# A minibinder on the surface of phosphopantetheine adenylyltransferase

The surface that this minibinder covered on bacterial phosphopantetheine adenylyltransferase combined a helical face bearing tyrosine, methionine and leucine with loops and neighbouring segments rich in serine and charged residues.

Target sequence: MKRAVKAIYPGSFDPITNGHIYIAERAASIFDEVRVSVLVNSQKRSTFSVDERCSMAREALSYLPNVTVGHFQGLLVDYLRCEESRVIIRGLRAMSDFEYEFQMALMNRQLAPEIETFFIVTDPQYSYISSSVIRDIFQFGGSVHDVVPPGVFRRLRERFPPQTPQTPQRNPAGEQRKTEGGAP

Starting binder, 70 residues: MSRRERLRREAERQIRRIAAHFVATGRSAFDVYYYAQMLIAVLGITEPEDIDFLEDLADEAYERERRRRQ

The two are predicted to dock like this:
């Protein structure tokens, strides 16, 4: 009999975005079960707590019956063994991602030869989307409504209330300088 | 210099380089932290003090580079 294939989709999800949901959806159509897995790093300060990140992810992914949400710390390959999974899912936004994703896949194979990394190419509409870009756009008063789930939008409004951006990101010397970082 | 010291220093150099590159290309802090964990394991670095230093470095290097670019 064919055994069910469970895949792990790891990340920070700080917060989860519509780009992440696209990848999870694609994975859910391929694998019997997908576990979206939030990294816990006790040394790191994220924008949202682990509980908040898991809650937002569960709400956003609840329409997919074969998707679950968990969290982990430590080596991803050890987590896969505990979850009885042999498949890591990673999203690719651009060719600039591929070089390092390939190197990470090789390292994971060295650490756990039974584990395979499966790459899913993102939808072009999400290729410029990352959690950090979304946080930056929202703080500058820009619209993110089309690129995050409603529950994420609510949490962004709570975290960065719209009445007054109290951060004078450009006022001391005057000009609009913006920088962005990203999360896949 | 001992083999242990060479491995730690090599890991340190790679983590700093990767943190800068990952911030520049929009990669997440998860990617840097996990890269460091994999590198530590692949290089066979087992001393707890070296592991703690390198994991702290991954977070410090990412945040320092992210702030520098803002």
């Amino acid at each position: 009999m064919k055994r069910a294939v469970k895949a792990i989709y790891p990340g920070s999800f700080d917060p989860i975005t519509n780009g992440h949901i696209y990848i999870a959806e694609r994975a859910a159509s391929i694998f019997d079960e997908v576990r979206v897995s939030v990294l816990v790093n006790s040394q790191k300060r994220s924008t949202f707590s682990v509980d908040e990140r898991c809650s937002m992810a569960r709400e956003a992914l609840s329409y997919l019956p074969n998707v679950t949400v968990g969290h982990f710390q430590g080596l991803l390959v050890d987590y896969l063994r505990c979850e009885e999974s042999r498949v890591i899912i990673r999203g690719l936004r651009a060719m600039s991602d591929f070089e390092y994703e390939f190197q990470m896949a090789l390292m994971n194979r060295q650490l756990a030869p039974e584990i395979e990394t499966f790459f899913i190419v993102t939808d072009p509409q999400y290729s410029y989307i990352s959690s950090s870009v979304i946080r930056d756009i929202f703080q500058f008063g820009g619209s993110v409504h089309d690129v995050v789930p409603p529950g994420v939008f609510r949490r962004l409004r709570e975290r960065f209330p719209p009445q007054t951006p109290q951060t004078p990101q450009r006022n001391p010397a005057g000009e609009q300088r913006k920088t962005e970082g990203g999360a896949p | 210099m001992s083999r242990r010291e060479r491995l730690r220093r090599e890991a340190e150099r790679q983590i700093r380089r990767i943190a800068a590159h990952f911030v520049a290309t929009g990669r997440s802090a998860f990617d840097v932290y996990y890269y460091a964990q994999m590198l530590i394991a692949v290089l066979g670095i087992t001393e707890p003090e070296d592991i703690d230093f390198l994991e702290d470095l991954a977070d410090e290097a990412y945040e320092r580079e992210r702030r520098r670019r803002q």

The binder's first helix lay against target Y100, its second ran from target L39 to L111, and the loop between them approached target R90 and E101. All structures and outcomes were computed, and none was measured. Each variant was made from the best design so far, called the baseline, and only predicted improvements were carried forward.

## The second helix and its neighbours

H21R/F30D/A41L altered residues that touched target Y100, L39 and L75/L111, respectively. The complex was predicted to be about equally stable, and the baseline stood. In a shifted pose, binder R21 paired with target E99 and the backbone of binder D30 bonded to target N41, while binder L41 lost target L111. Gains and losses may have cancelled.

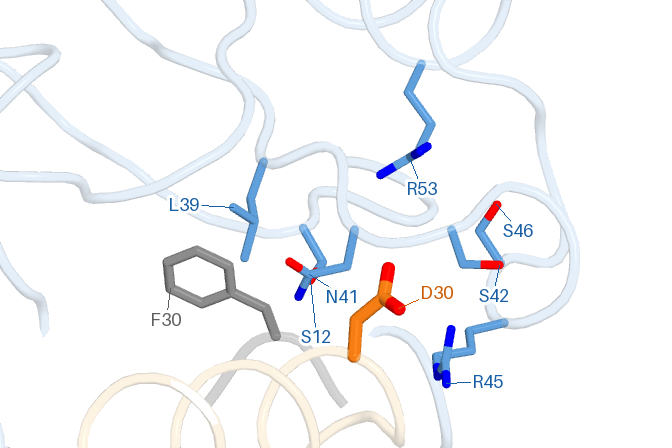
F30D near target L39, N41 and R45, with the old side chain gray, the new one orange and target residues blue. Dashes in these pictures mark polar contacts in a single prediction; some don't hold up in repeat predictions, and the text doesn't count them.

R17E/M38H replaced an arginine that grazed target Y100 and a methionine resting on target M104 and M107. The variant was predicted to be better and became the baseline. Binder H38 kept both methionine contacts, reached target L75 and hydrogen-bonded to target N108; binder E17 had no steady partner. A ring offering both packing and a polar edge plausibly suited this patch, although neither substitution was tested alone.

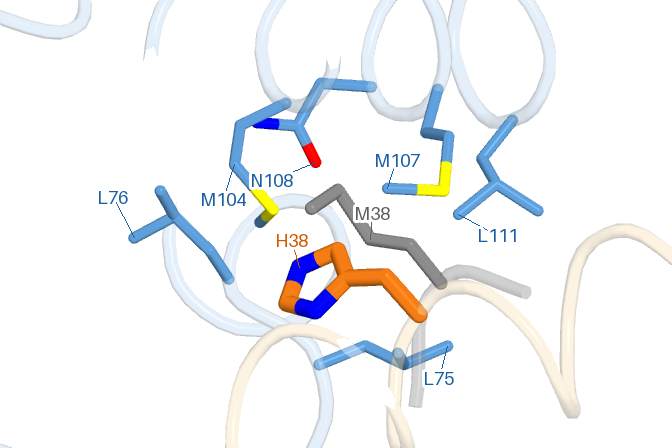
M38H among target L75, M104, M107 and N108.

R27E/D31E/Y34L/A41V reversed the charge of a loop arginine paired with target D97 and E101, and changed second-helix residues near target Y100, L39/M104 and L75/L111. The predicted outcome for engagement was a large loss. No reliable pose emerged, so repulsion between binder E27 and the target's acidic pair remained only a possible cause.

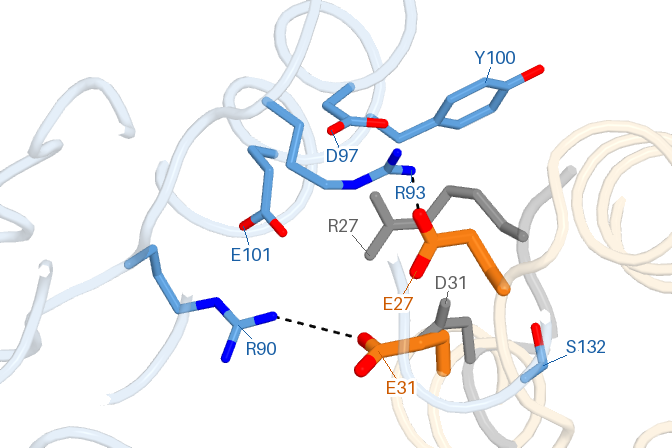
R27E/D31E with target R90, R93, D97 and E101.

In I18V/S28D/F30D/Y34N, the old isoleucine grazed target Q103, the serine had no steady partner, and the aromatic rings covered target S12, L39, N41 and M104. The complex was predicted to be more stable, and all four were kept. Binder D28 hydrogen-bonded to target S12 and S132 and formed a salt bridge with R135. Binder D30 engaged target N41 and K44, binder V18 met target Y100, and binder N34 made only light contact. Carboxylates probably suited this region of hydroxyls and positive charges.

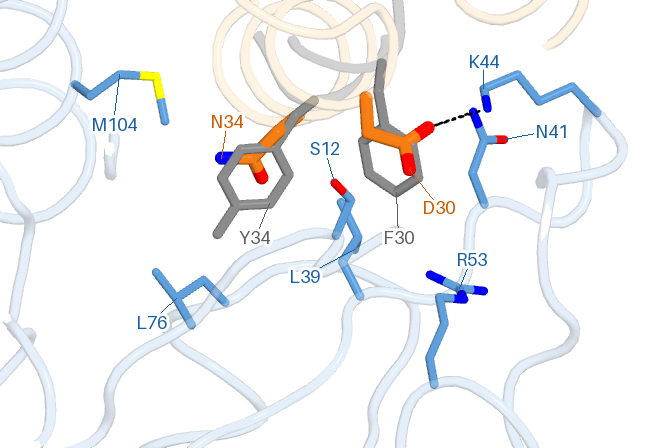
F30D/Y34N beside target L39, N41, K44 and M104.

## The helical face and its borders

F22Y/R27Y/Y33L/Y35W changed the partners of target Y100, D97/E101, N41/Q43 and M104/M107, respectively. It was computed to surpass the baseline and replaced it. Binder W35 spread across target Y100, Q103, M104 and M107, while binder Y27 hydrogen-bonded to target E101 without placing a positive charge near R90. Either change could have helped. Binder Y22 and L33 still touched target Y100 and N41.

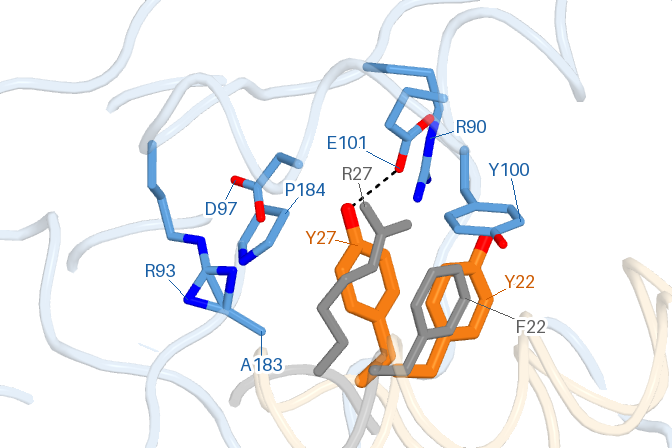
R27Y/F22Y with target R90, D97, Y100 and E101.

Y27R/H38L/R66K removed the side chains bonded to target E101, N108 and the L76 backbone, along with a third-helix arginine near target R135. Predicted engagement was essentially unchanged, so the baseline stayed. The binder sat differently, with its R27 paired to target D97 and its L38 against target P10, L39, R90 and M104. This suggested an alternative fit more than an equivalence of leucine and histidine.

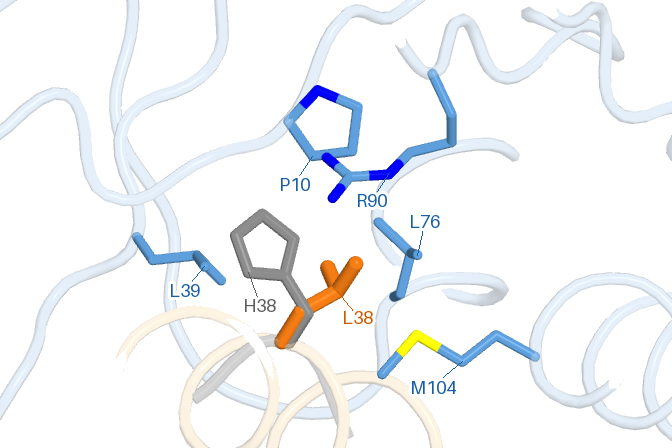
H38L near target P10, L39, R90 and M104, with the old binder laid onto the new pose.

A24E/Q37M changed an alanine without steady contact and a glutamine that skimmed target G74 and L75. The modelled complex was far less stable. Binder M37 met target S12, L39 and N41 in a shifted pose, and despite new salt bridges, binder residues 25 to 27 lost hydrogen bonds to target R93, S132 and E101. Displacement of the loop was a likely cost.

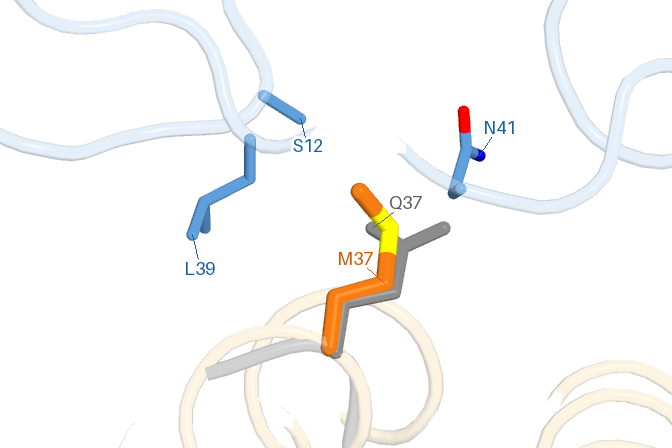
Q37M near target S12, L39 and N41, with the old binder laid onto the new pose.

Q14R/V23A/D31E replaced a glutamine brushing target Q103, a valine with no steady contact and an aspartate bonded to target S12. The prediction favored it over the baseline, and it was adopted. Binder R14 hydrogen-bonded to target Q103, and binder E31 formed a salt bridge with target R90. Binder D28 and N34 also gained bonds to target S12 and the G74 backbone. Longer reach at positions 14 and 31 may have contributed.

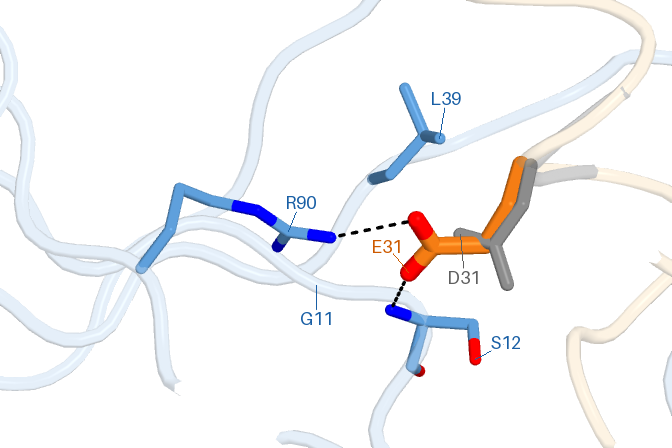
D31E beside target S12 and R90.

V18H/W35F changed the valine on target Y100 and the tryptophan that spanned target Y100 to M107 and bonded to the Y100 backbone. The result was a loss of predicted engagement. Binder H18 touched target Y100 and Q103, but binder F35 kept only target M107, and binder R14 and N34 lost their hydrogen bonds. Phenylalanine, smaller and lacking the indole NH, probably could not do tryptophan's work.

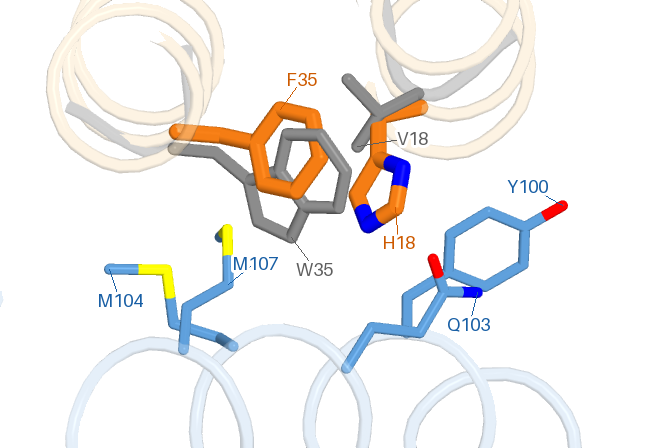
W35F/V18H against target Y100, Q103, M104 and M107.

## The connecting loop

R14W/E17D/D28T/V42I altered contacts with target Q103, Y100, S12/R135 and M107/Q110/L111, respectively. Afterwards the complex was predicted to be much less stable. Binder T28 kept target S12 but not the bridge to R135, binder W14 touched target Q103 without a hydrogen bond, and binder E31 lost target R90. Since binder D17 and I42 kept their neighbours, the missing polar interactions seemed the likelier cause.

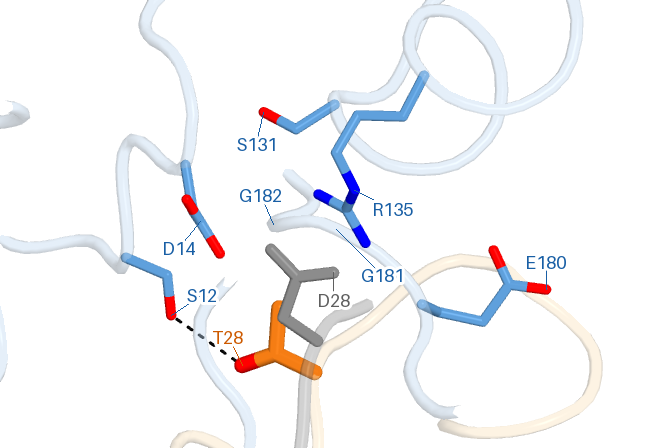
D28T with target S12, D14 and R135.

T25V/Y27L/E55Q/E63I changed a threonine whose backbone bonded to target R93, the tyrosine bonded to target D97 and E101, and third-helix glutamates grazing target Q43 and R45. It was computed to be far worse than the baseline. Binder V25 preserved the backbone bond and the third-helix positions remained marginal, but binder L27 made only glancing contact. Leucine had no donor for the acidic pair, which probably mattered.

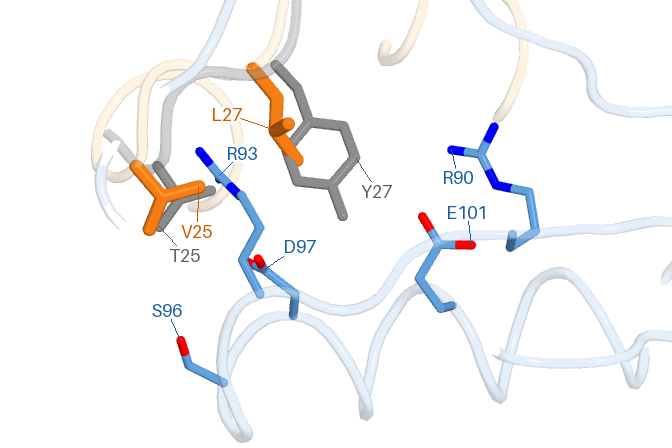
Y27L/T25V near target R93, D97 and E101.

E17V/D28Q/D30T removed carboxylates that lay near target Y100, bridged to R135 and rested on L39, respectively. Predicted engagement fell sharply. The binder could not be placed with confidence, leaving no contacts to explain the result.

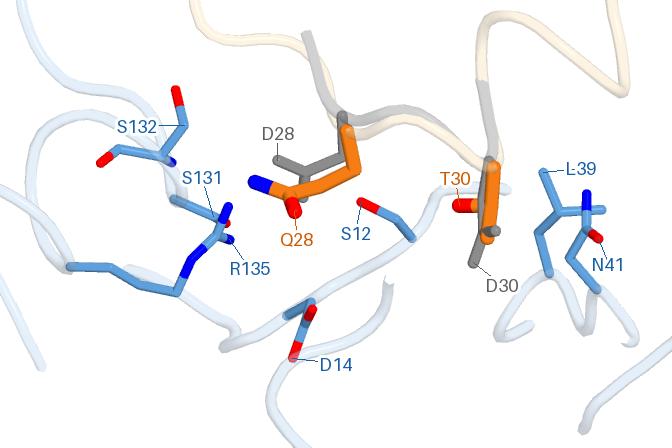
D28Q/D30T near target S12, L39 and R135, with the variant laid onto the baseline's pose.

D28H/V42S replaced the aspartate held by target S12 and R135 and the valine against target M107, Q110 and L111. The complex was expected to be far less stable. In a different pose, binder H28 bonded to target D136 and binder S42 to target N108. These bonds apparently did not repay the loss of a salt bridge and nonpolar packing.

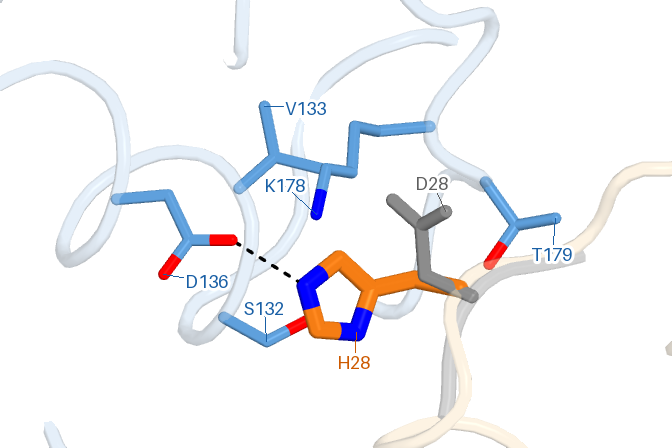
D28H near target S132 and D136, with the old binder laid onto the new pose.

## Along the second helix

Y22F/L33Y/W35F/V42T changed residues lying on target Y100, N41, the Y100 to M107 stretch and M107/Q110/L111. Against the baseline, it was predicted to be worse. Binder F22 and Y33 kept their partners, but binder F35 lost target Y100 and Q103, and binder T42 lost target L111 while gaining a backbone bond to Q110. This again suggested, without isolating it, a preference for tryptophan.

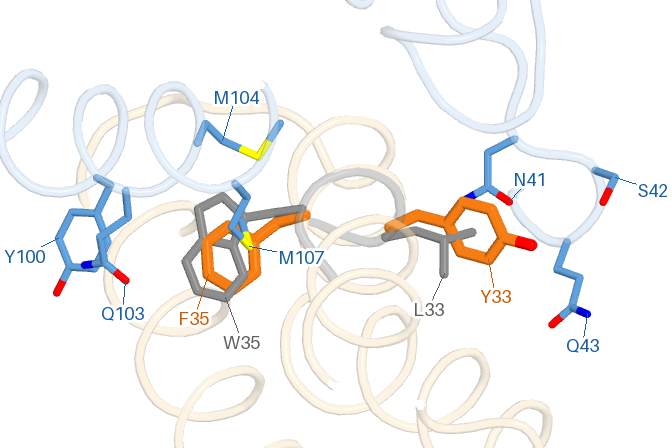
W35F/L33Y with target N41, Y100, M104 and M107.

E17F/G26A/E31W replaced a glutamate at the edge of target Y100, the glycine whose backbone bonded to target S130 and S132, and the partner of target R90. The computed loss of engagement was large. Binder F17 met target Y100 and binder W31 met target P10, R90 and M104, but the pose shifted, and the salt bridge and both backbone bonds disappeared. Added bulk may have unseated the loop.

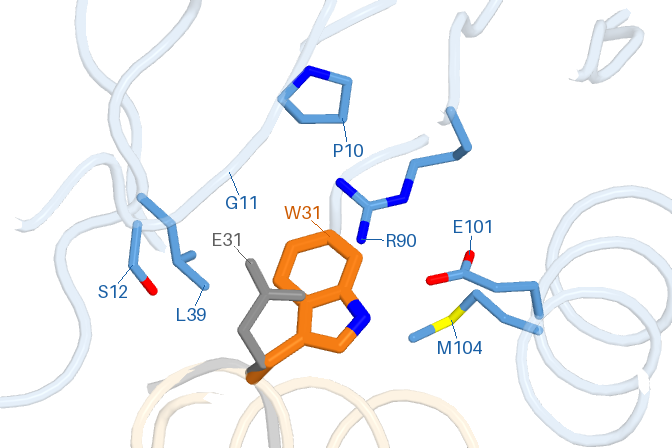
E31W among target P10, R90 and M104.

H38R/L39F/E55G changed the histidine bonded to target L76 and N108, a leucine on target M107 and a glutamate skimming target Q43. Modelled stability dropped greatly. Binder F39 kept target M107, but binder R38 lost the histidine's bonds and lay near target R90, while the loop shed bonds in a shifted pose. Arginine's length and charge probably fitted poorly.

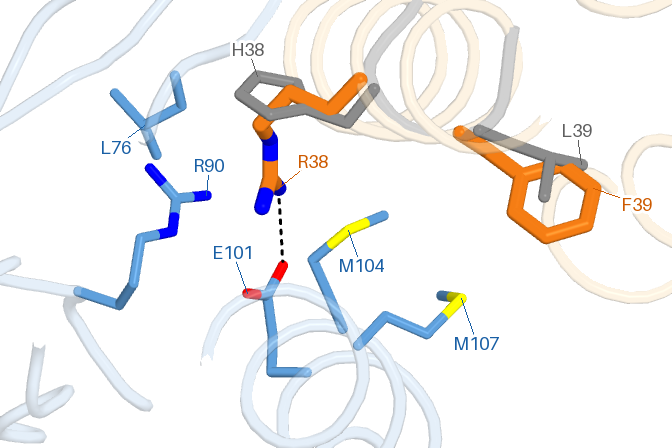
H38R/L39F near target L76, R90 and M107, with the old binder laid onto the new pose.

## The first helix and the loop

H21F/D28E/V42T altered contacts with target S96/Y100, S12/R135 and M107/Q110/L111. The prediction placed it far below the baseline. In a different pose, binder F21 lacked the histidine's bond to the target S96 backbone, and binder E28 and T42 touched only target V133 and M104, respectively. Negative charge at position 28 may not have sufficed without aspartate's length, although the other substitutions clouded that inference.

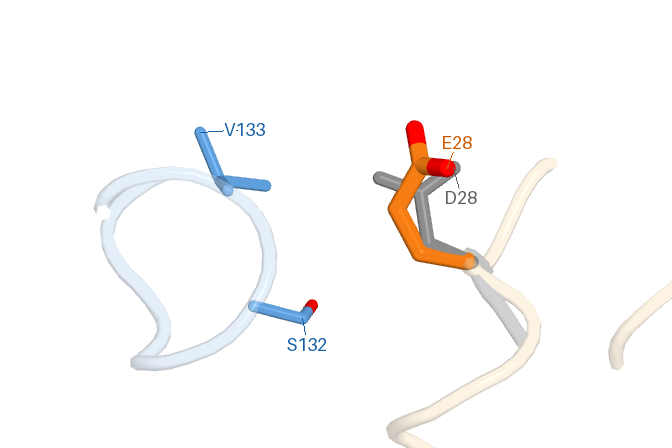
D28E near target S132 and V133, with the old binder laid onto the new pose.

V18F/D28N enlarged the valine on target Y100 and neutralized the aspartate paired with target R135. The predicted outcome was a large loss of engagement. Binder N28 still bonded to target S12 but formed no salt bridge, binder F18 moved to target E99, and binder H21 lost target S96 and Y100. Both lost charge and first-helix crowding were plausible causes.

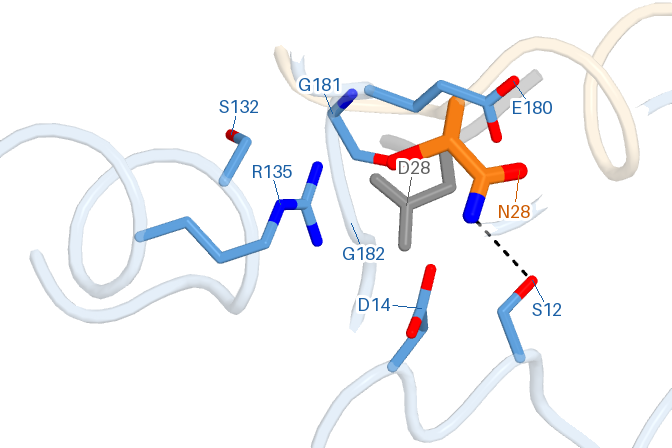
D28N with target S12, D14 and R135.

## The interface as a whole

The best design was the baseline established by Q14R/V23A/D31E. It was predicted to bind far better than the start, with a confidently modelled interface.

Final sequence: MSRRERLRREAERRIREVAAHYAATGYDADEVLNWAQHLIAVLGITEPEDIDFLEDLADEAYERERRRRQ

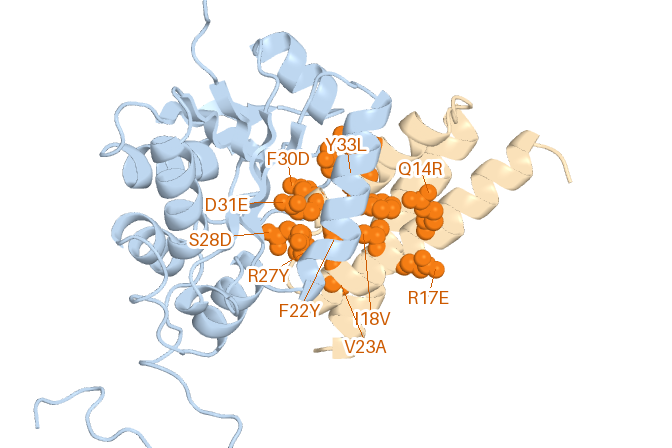
The final complex, with the target pale blue, the binder pale orange and side chains that differ from the start as orange spheres.

On the helical face, the predictions favored a broad ring with a hydrogen-bond donor at binder position 35 (tryptophan) and a compact polar ring at 38 (histidine). Binder V18, H21 and Y22 surrounded target Y100, binder R14 reached target Q103, and the small nonpolar A41 and V42 of the binder covered target L111.

On the polar surface, they favored glycine at binder position 26 for backbone bonding, tyrosine at 27 for target D97 and E101, aspartate at 28 for target S12 and R135, and glutamate at 31 for target R90.

They disfavored every variant that replaced binder D28, and those with phenylalanine at 35, arginine at 38, leucine or glutamate at 27, or a ring at 18. Because substitutions always came in groups, each preference remained an inference. New contacts seldom made up, in the predictions, for disturbing the loop's hydrogen bonds and salt bridge.